The target was a GIY-YIG nuclease superfamily protein from the Rhizobium/Agrobacterium group.

Target sequence: MSGFVYMMSDKPRGVIYTGVTSDLQARVWEHRNAVQKGYTEKYKAKNLVWFETHPNIVLAIQREKSLKRYMREWKIRLVEELNPTWLDLFERIHEVKNAYVPHENTLASGDYN

Starting nanobody (VHH), numbered sequentially along the chain: ELQLVESGGGLVQAGGSLTVSCAASGRTVSLLLLGWSRQAPGKERELVAVSDPDGYILYADTVKGRFTISRDNAKNTLYLQMNSLKPEDTAMYYCAALDDATDDQYYWGQGTQVTVSG

Computed backbone of the complex, before any changes:
Amino acid sequence: MSGFVYMMSDKPRGVIYTGVTSDLQARVWEHRNAVQKGYTEKYKAKNLVWFETHPNIVLAIQREKSLKRYMREWKIRLVEELNPTWLDLFERIHEVKNAYVPHENTLASGDYN
Amino acid sequence: ELQLVESGGGLVQAGGSLTVSCAASGRTVSLLLLGWSRQAPGKERELVAVSDPDGYILYADTVKGRFTISRDNAKNTLYLQMNSLKPEDTAMYYCAALDDATDDQYYWGQGTQVTVSG
Repeated sequence: MSGFVYMMSDKPRGVIYTGVTSDLQARVWEHRNAVQKGYTEKYKAKNLVWFETHPNIVLAIQREKSLKRYMREWKIRLVEELNPTWLDLFERIHEVKNAYVPHENTLASGDYN
Repeated sequence: ELQLVESGGGLVQAGGSLTVSCAASGRTVSLLLLGWSRQAPGKERELVAVSDPDGYILYADTVKGRFTISRDNAKNTLYLQMNSLKPEDTAMYYCAALDDATDDQYYWGQGTQVTVSG
């Protein structure tokens, strides 16, 4: 089961909420509709501005735990690398590609020598 | 107690290269969220690079392609290799760390000065 780490915001370089879910569409829909629940002041972040797809929810939870501790400037850099104009990605979840890929510090399996 | 000590700063000509180091003690770097920030006189501290313990790396747009962050777990040290240096890179460079096992505060070193002339 895939997992998603995501960021919600209210405007470019605005507030940033970081979350994790196994169902990105449903979870973002809940955020977008928080106004109808009387939580408008607490849930101003209605735009999906960034997300990352992981092979399973356990990996996504690890990533989300780490990202919640990033400095604000670091989170802004993540968003702007994918989404420089801070567009709401909700209608484009299936079009946007941002999959988890380990970088240079990940050891290759010996089977691939 | 986690402690961070930066070194390797100095004066370098534009177009040159320099590597700064951040030696950690008290905790192993393999489990830490680590990063480099910099602050030029009269400016706010800004992101340079982040090394996540899970293998993610993030660079500020202004240094991407020129700077490389890396870890050496055997030496318990974080590195920043800086190539194609510009006068705009002149700043005090700070190492930062966050450890999951402690409170939510970042640990910072005292910084190492990098000055790029030309």

Every structure and every verdict on binding below came from computational prediction, not from measurement.

## Mutant 1: D52E

Asp52, in the binder's CDR2, formed a salt bridge with target Arg63 and hydrogen bonds to target Ser66 and Tyr70. With the swap D52E, predicted binding was far weaker, and the starting design remained the running best. The mutant could not be placed reliably on the target. Since the charge was unchanged, the extra methylene probably pushed the carboxylate out of register with its partners.

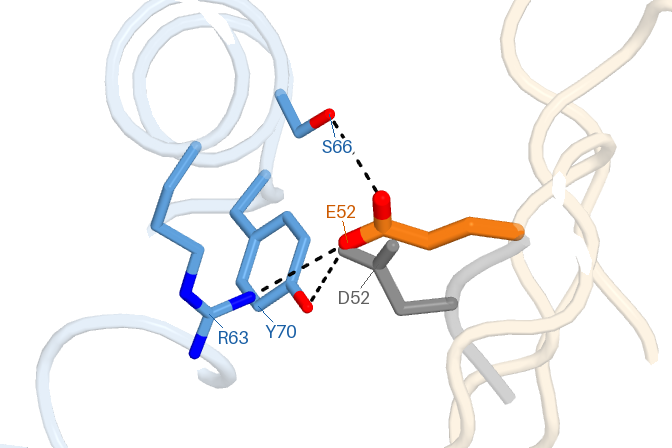
D52E, with the old side chain in gray, the new one in orange, and target Arg63, Ser66 and Tyr70 in blue. In every panel, a dashed line is a polar contact in that particular model; the text follows the consensus of the predictions, so the two can differ.

## Mutant 2: D100E

The same lengthening was applied to Asp100 in CDR3, which made a salt bridge with target Arg69. This mutant scored far above the start and became the running best. Glu100 gave up the salt bridge but lay against target Ser66 and Arg69, with a hydrogen bond to the serine and a backbone hydrogen bond to the arginine. Binder Tyr56 and Asp103 gained hydrogen bonds to target Glu52 and Arg69 respectively, while binder Asp52 lost its bond to Ser66. Added aliphatic packing may have been worth more here than the ion pair.

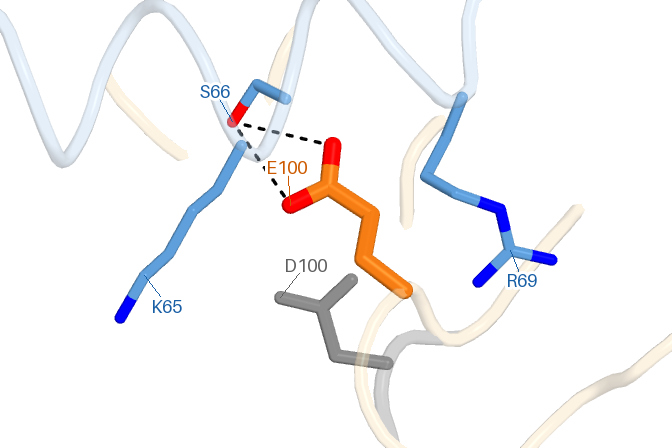
D100E beside target Lys65, Ser66 and Arg69.

## Mutant 3: V50F

Val50 in CDR2 rested against target Trp74 and was swapped for phenylalanine. The modelled interface deteriorated sharply, and no dependable complex emerged. The tryptophan was already surrounded by binder side chains, which probably left room for a small hydrophobe but not for a phenyl ring.

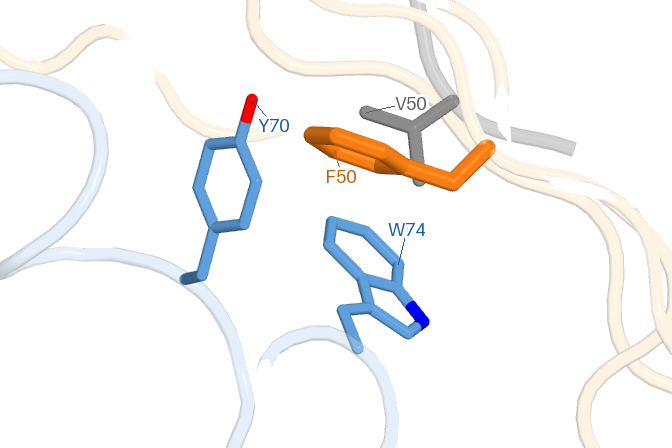
V50F near target Tyr70 and Trp74.

## Mutant 4: L33I and E100D

L33I changed a CDR1 leucine that touched target Arg69, Tyr70 and Trp74, and E100D shortened the glutamate lying on target Ser66 and Arg69. Together they scored far below the running best. Ile33 contacted Ser66 in place of Arg69, and Asp100 only grazed the arginine. Binder Asp103 traded its backbone hydrogen bond to Arg69 for a salt bridge, and binder Tyr106 came away from Trp74. Looser CDR3 packing was a plausible cause, though this mutant alone could not divide the blame.

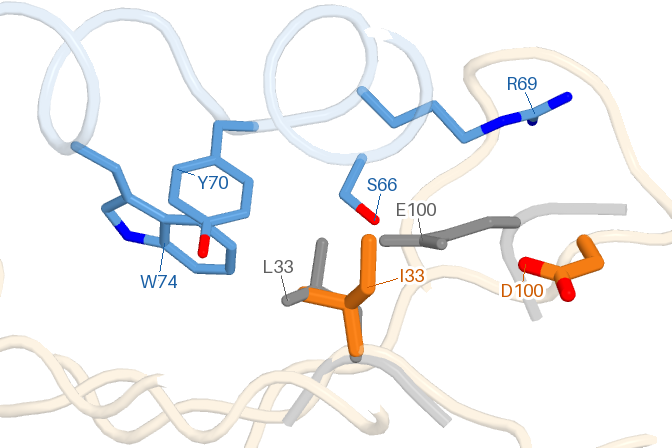
L33I and E100D with target Ser66, Arg69, Tyr70 and Trp74.

## Mutant 5: L33I

Binder Leu33, against target Arg69, Tyr70 and Trp74, was next swapped for isoleucine on its own. The swap was predicted to be deleterious, though less so than the preceding pair. Ile33 again exchanged Arg69 for Ser66. Binder Ile57 gained contact with target His103, but binder Glu100 lost its packing against Arg69, and Tyr56 its hydrogen bond to target Glu52. Branching closer to the backbone apparently fitted this surface less well.

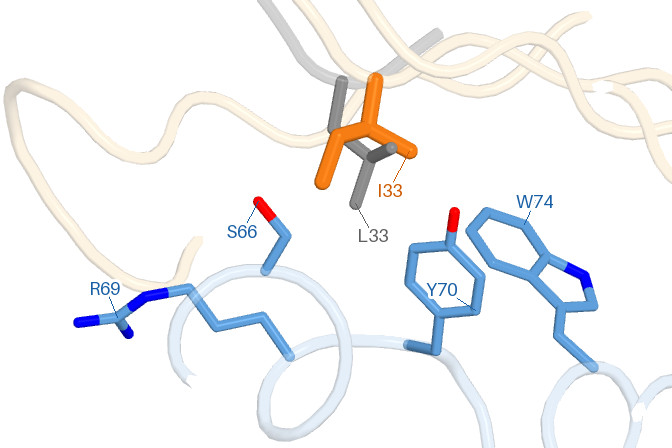
L33I with target Ser66, Arg69, Tyr70 and Trp74.

## Mutant 6: D52S and Y56D

In CDR2, D52S removed the carboxylate that engaged target Arg63 and Tyr70, while Y56D replaced a ring that touched target Glu52, Arg63 and Tyr100. By the model, this mutant was much less likely to bind than the running best. Its position on the target was uncertain. The new acid at 56 seemingly could not make up for losing both the salt bridge and the aromatic surface.

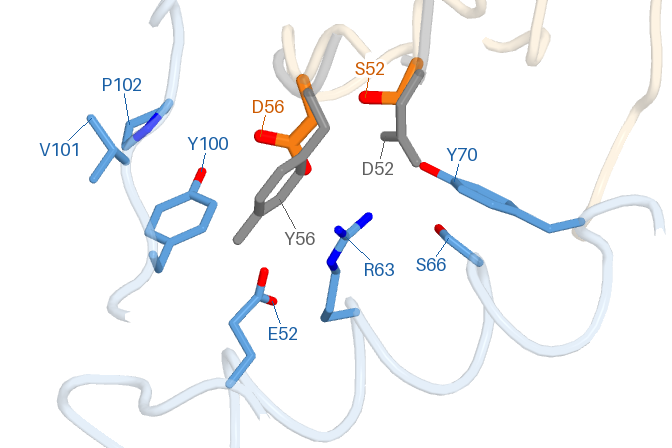
D52S and Y56D laid onto the running best's pose, with target residues including Glu52, Arg63, Tyr70 and Tyr100.

## Mutant 7: L98I and Y106V

In CDR3, L98I altered a leucine lying against target Arg69. Y106V removed a tyrosine that hydrogen-bonded to the Arg69 backbone and touched target Met71 and Trp74. The pair was predicted to be about neutral and was not carried forward. Val106 kept only Met71, but Ile98 reached Tyr70 and Trp74 as well as Arg69. Other contacts shifted too, with binder Glu100 exchanging its hydrogen bond to target Ser66 for a salt bridge with Arg69. Gains and losses may have cancelled.

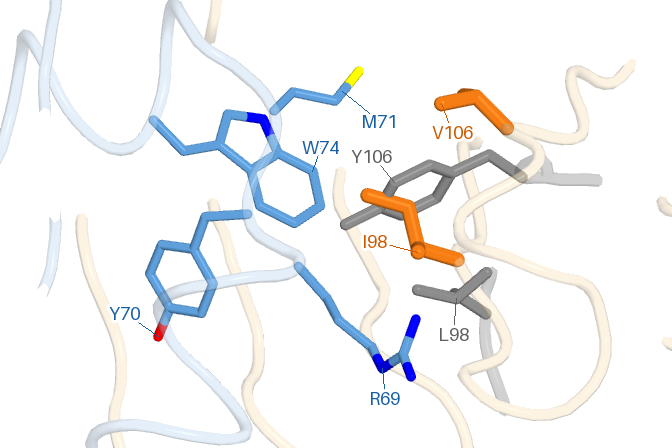
L98I and Y106V with target Arg69, Tyr70, Met71 and Trp74.

## Mutant 8: G55V

Gly55 in CDR2, which only brushed target His103 and Glu104, was swapped for valine. Predicted binding became much weaker, and the model settled on no convincing arrangement. Such faint contacts did not explain the loss. The loop may have needed a backbone conformation favorable only to glycine, or lacked space for a branched side chain.

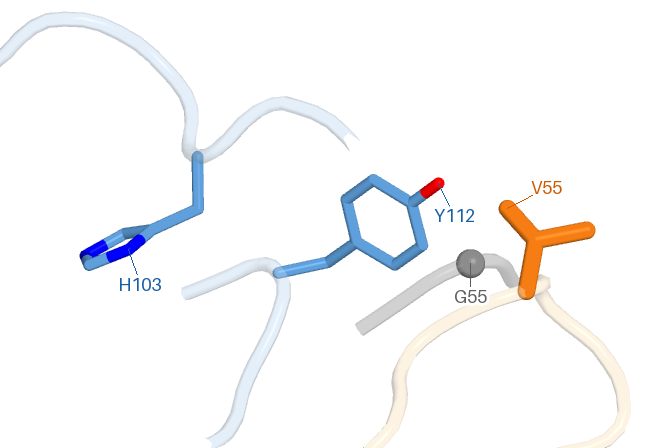
G55V near target His103 and Tyr112.

## Mutant 9: P53G and E100N

P53G replaced a CDR2 proline that had no persistent contact with the target, and E100N put a shorter amide where glutamate met target Ser66 and Arg69. The mutant scored far below the running best and gave no trustworthy complex. Glycine could have loosened CDR2, and asparagine could have shared aspartate's small packing surface, but the two effects were not separable.

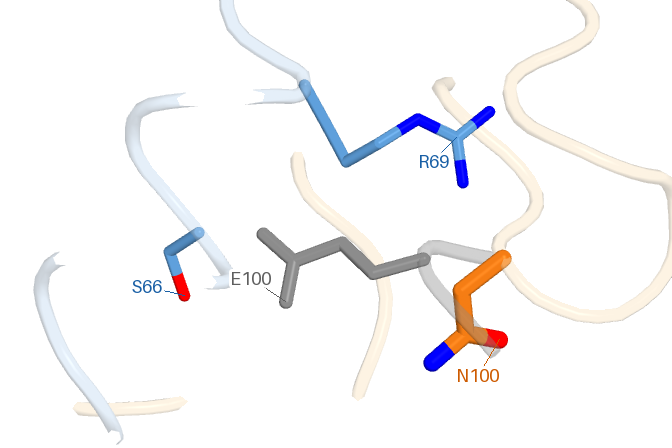
E100N laid onto the running best's pose, beside target Ser66 and Arg69.

## Mutant 10: D54L

Asp54 in CDR2 made only glancing contact with target Gln62, Ser66 and Tyr100. With leucine in its place the modelled interface improved, and the mutant, carrying D54L and D100E, became the running best. Leu54 settled against target Gln62 and Arg63 and made a backbone hydrogen bond to target Tyr100. Long polar side chains have hydrocarbon stems, and leucine probably used that surface better than a small, strongly hydrated acid could.

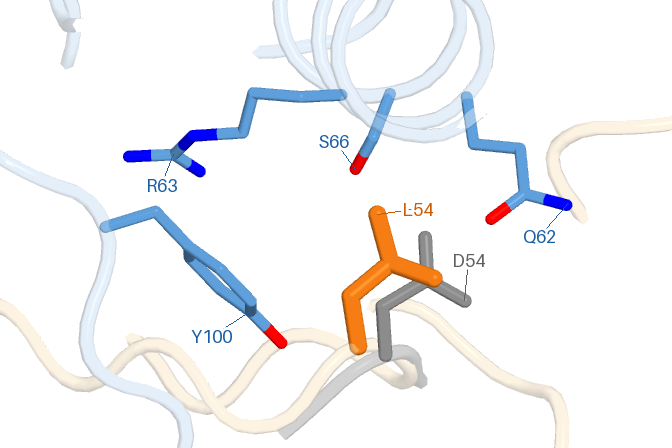
D54L with target Gln62, Arg63, Ser66 and Tyr100.

## Mutant 11: Y56E

Binder Tyr56, lying against target Arg63 and Tyr100, was swapped for glutamate. The change was predicted to be strongly deleterious, leaving no reliable binding geometry. As in the mutant containing Y56D, an acid near the arginine was not enough, which suggested that this position depended on the ring's broad packing surface.

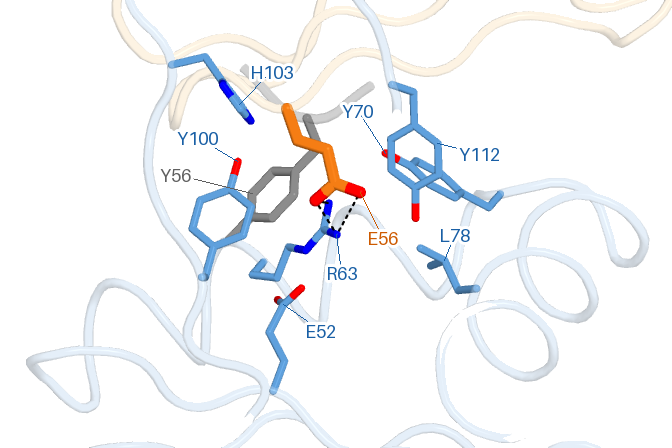
Y56E among target residues including Glu52, Arg63, Tyr70 and Tyr100.

## Mutant 12: E100D

With Leu54 in place, binder Glu100, which touched and hydrogen-bonded to target Ser66 and Arg69, was returned to aspartate. The mutant scored below the running best. Asp100 formed a salt bridge with Arg69 but no longer met Ser66, and binder Asp103 lost its backbone hydrogen bond to the arginine. Covering both target residues again seemed to count for more than pairing charges.

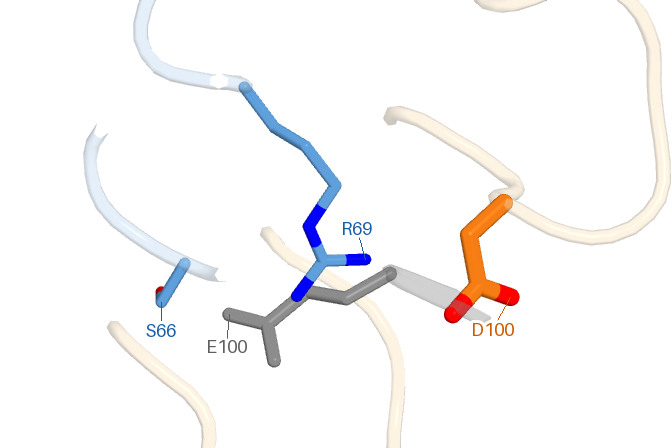
E100D beside target Ser66 and Arg69.

## Mutant 13: S51I and L98K

S51I enlarged a CDR2 residue with no lasting target contact, and L98K put a positive charge where leucine rested on target Arg69. Predicted binding was far weaker for the pair. Ile51 still had no regular partner and Lys98 still lay against Arg69, but binder Asp103 lost its backbone hydrogen bond there. Repulsion between lysine and arginine was a likely contributor, although Ile51 might also have disturbed CDR2 from within.

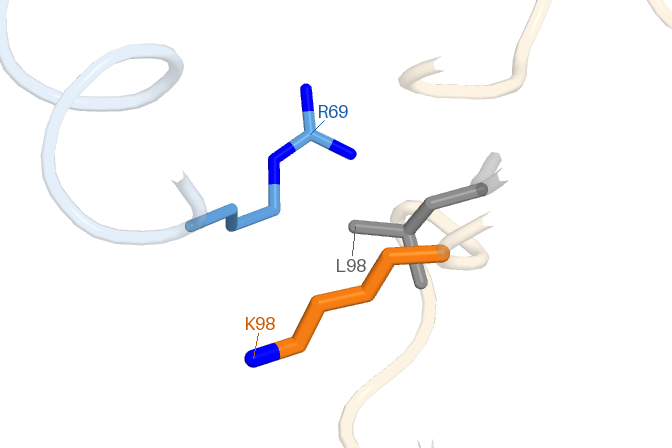
L98K beside target Arg69.

## Mutant 14: D52E with Leu54 and Glu100

Binder Asp52, salt-bridged to target Arg63 and hydrogen-bonded to Ser66 and Tyr70, was lengthened to glutamate in the running best. The modelled interface deteriorated severely, and the mutant could not be positioned with confidence. The same result in two backgrounds suggested that this polar site required aspartate's shorter reach.

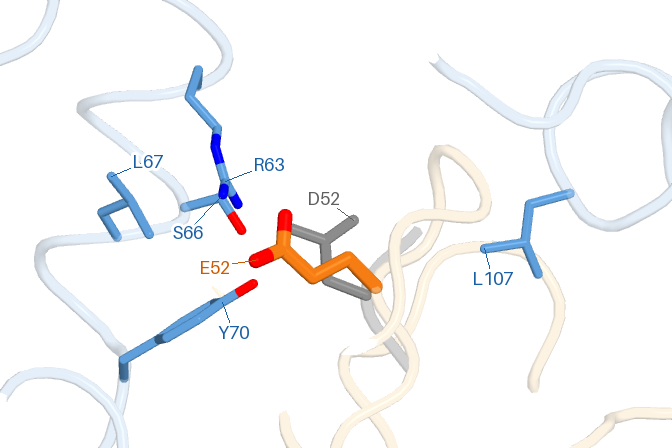
D52E laid onto the running best's pose, with target residues including Arg63, Ser66 and Tyr70.

## Mutant 15: G55V beside Leu54

Binder Gly55, now in faint contact with target His103 and Leu107, was again swapped for valine. The model rated the mutant much less likely to bind and offered no credible complex. Changing the neighboring residue had apparently not relieved the need for glycine's small size or backbone freedom.

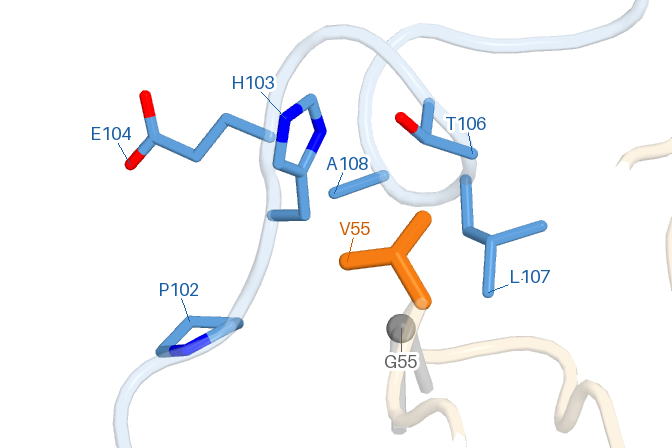
G55V laid onto the running best's pose, with target residues including His103, Glu104 and Leu107.

## Mutant 16: D99T

Asp99 in CDR3, which scarcely reached target Arg69, was swapped for threonine. Predicted binding was weaker than for the running best. Thr99 gained a backbone hydrogen bond to Arg69, but its neighbor Glu100 lost its own, along with its packing and hydrogen bond to target Ser66. The loop seemed to have gained a contact at the expense of more useful ones next door.

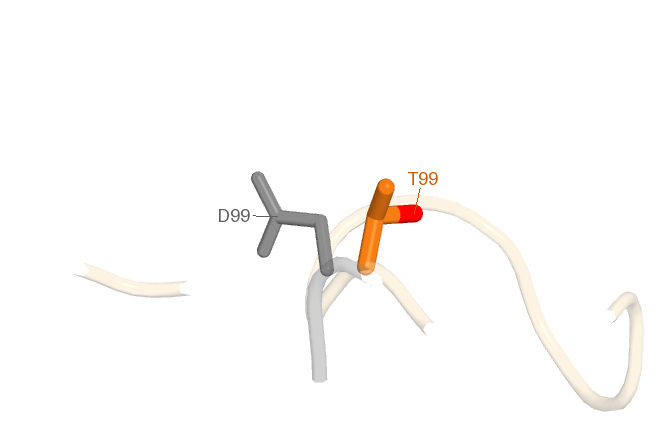
D99T, with no target residue close enough to be drawn.

## Mutant 17: L54F and E100L

L54F enlarged the leucine that touched target Gln62 and Arg63, and E100L removed the charge from the residue lying on target Ser66 and Arg69. The pair was predicted to be beneficial and became the running best. Phe54 lay against Gln62 and Ser66, without the earlier Arg63 contact or backbone hydrogen bond to target Tyr100. Leu100 still covered Ser66 and Arg69, though glutamate's hydrogen bonds were gone. Nonpolar packing plausibly outweighed these losses, but neither swap was tested alone.

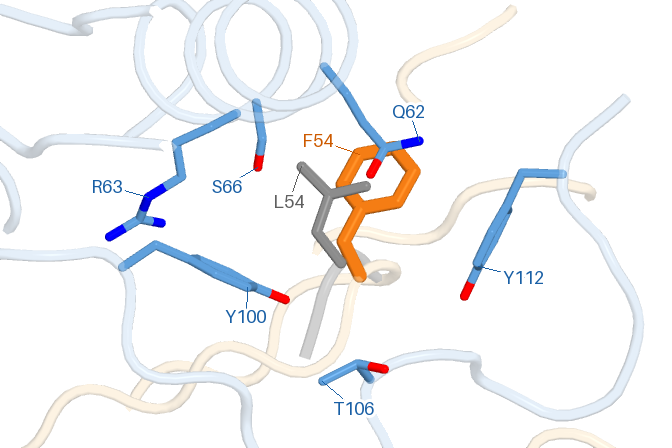
L54F among target residues including Gln62, Arg63, Ser66 and Tyr100.

## The overall best design

Mutant 17 ranked highest. It differed from the start by D54F and D100L, scored far above it, and had a confidently predicted interface.

Its sequence: ELQLVESGGGLVQAGGSLTVSCAASGRTVSLLLLGWSRQAPGKERELVAVSDPFGYILYADTVKGRFTISRDNAKNTLYLQMNSLKPEDTAMYYCAALDLATDDQYYWGQGTQVTVSG

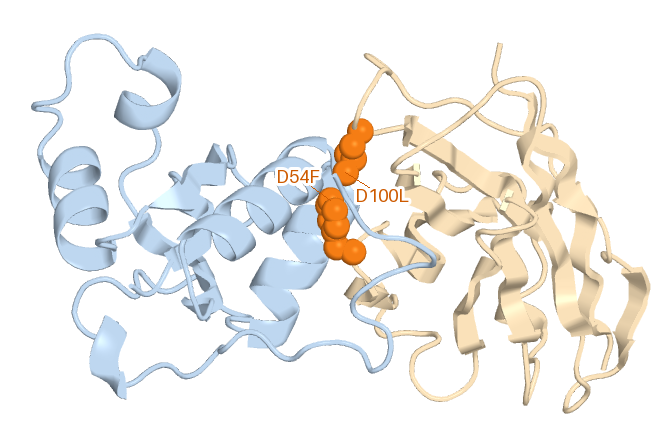
The whole complex, with the target in pale blue, the binder in pale orange, and the side chains changed by D54F and D100L as orange spheres.

On this target, the predictions favored a closely fitted hydrophobic surface around target Trp74, supplied by binder Leu33, Leu47, Val50, Leu58 and Tyr106, although the tyrosine could give way to valine when L98I accompanied it. In CDR2 they favored a short acid at 52 to engage target Arg63, Ser66 and Tyr70, glycine at 55, and an aromatic ring at 56 against target Arg63 and Tyr100. Salt bridges from framework Asp61 and Lys64 to target Arg77 and Glu81 were also present, but were never varied.

The predicted gains came at binder positions 54 and 100, from side chains with more hydrocarbon to lay against the target helix bearing Gln62, Ser66 and Arg69. Leucine at 54 and glutamate at 100 each scored above aspartate, and phenylalanine at 54 together with leucine at 100 scored higher still. The predictions disfavored added bulk at binder positions 50 and 55, a longer acid at 52, an acid at 56, isoleucine at 33 and threonine at 99. Less certainly, they also disfavored a positive charge at 98, facing target Arg69.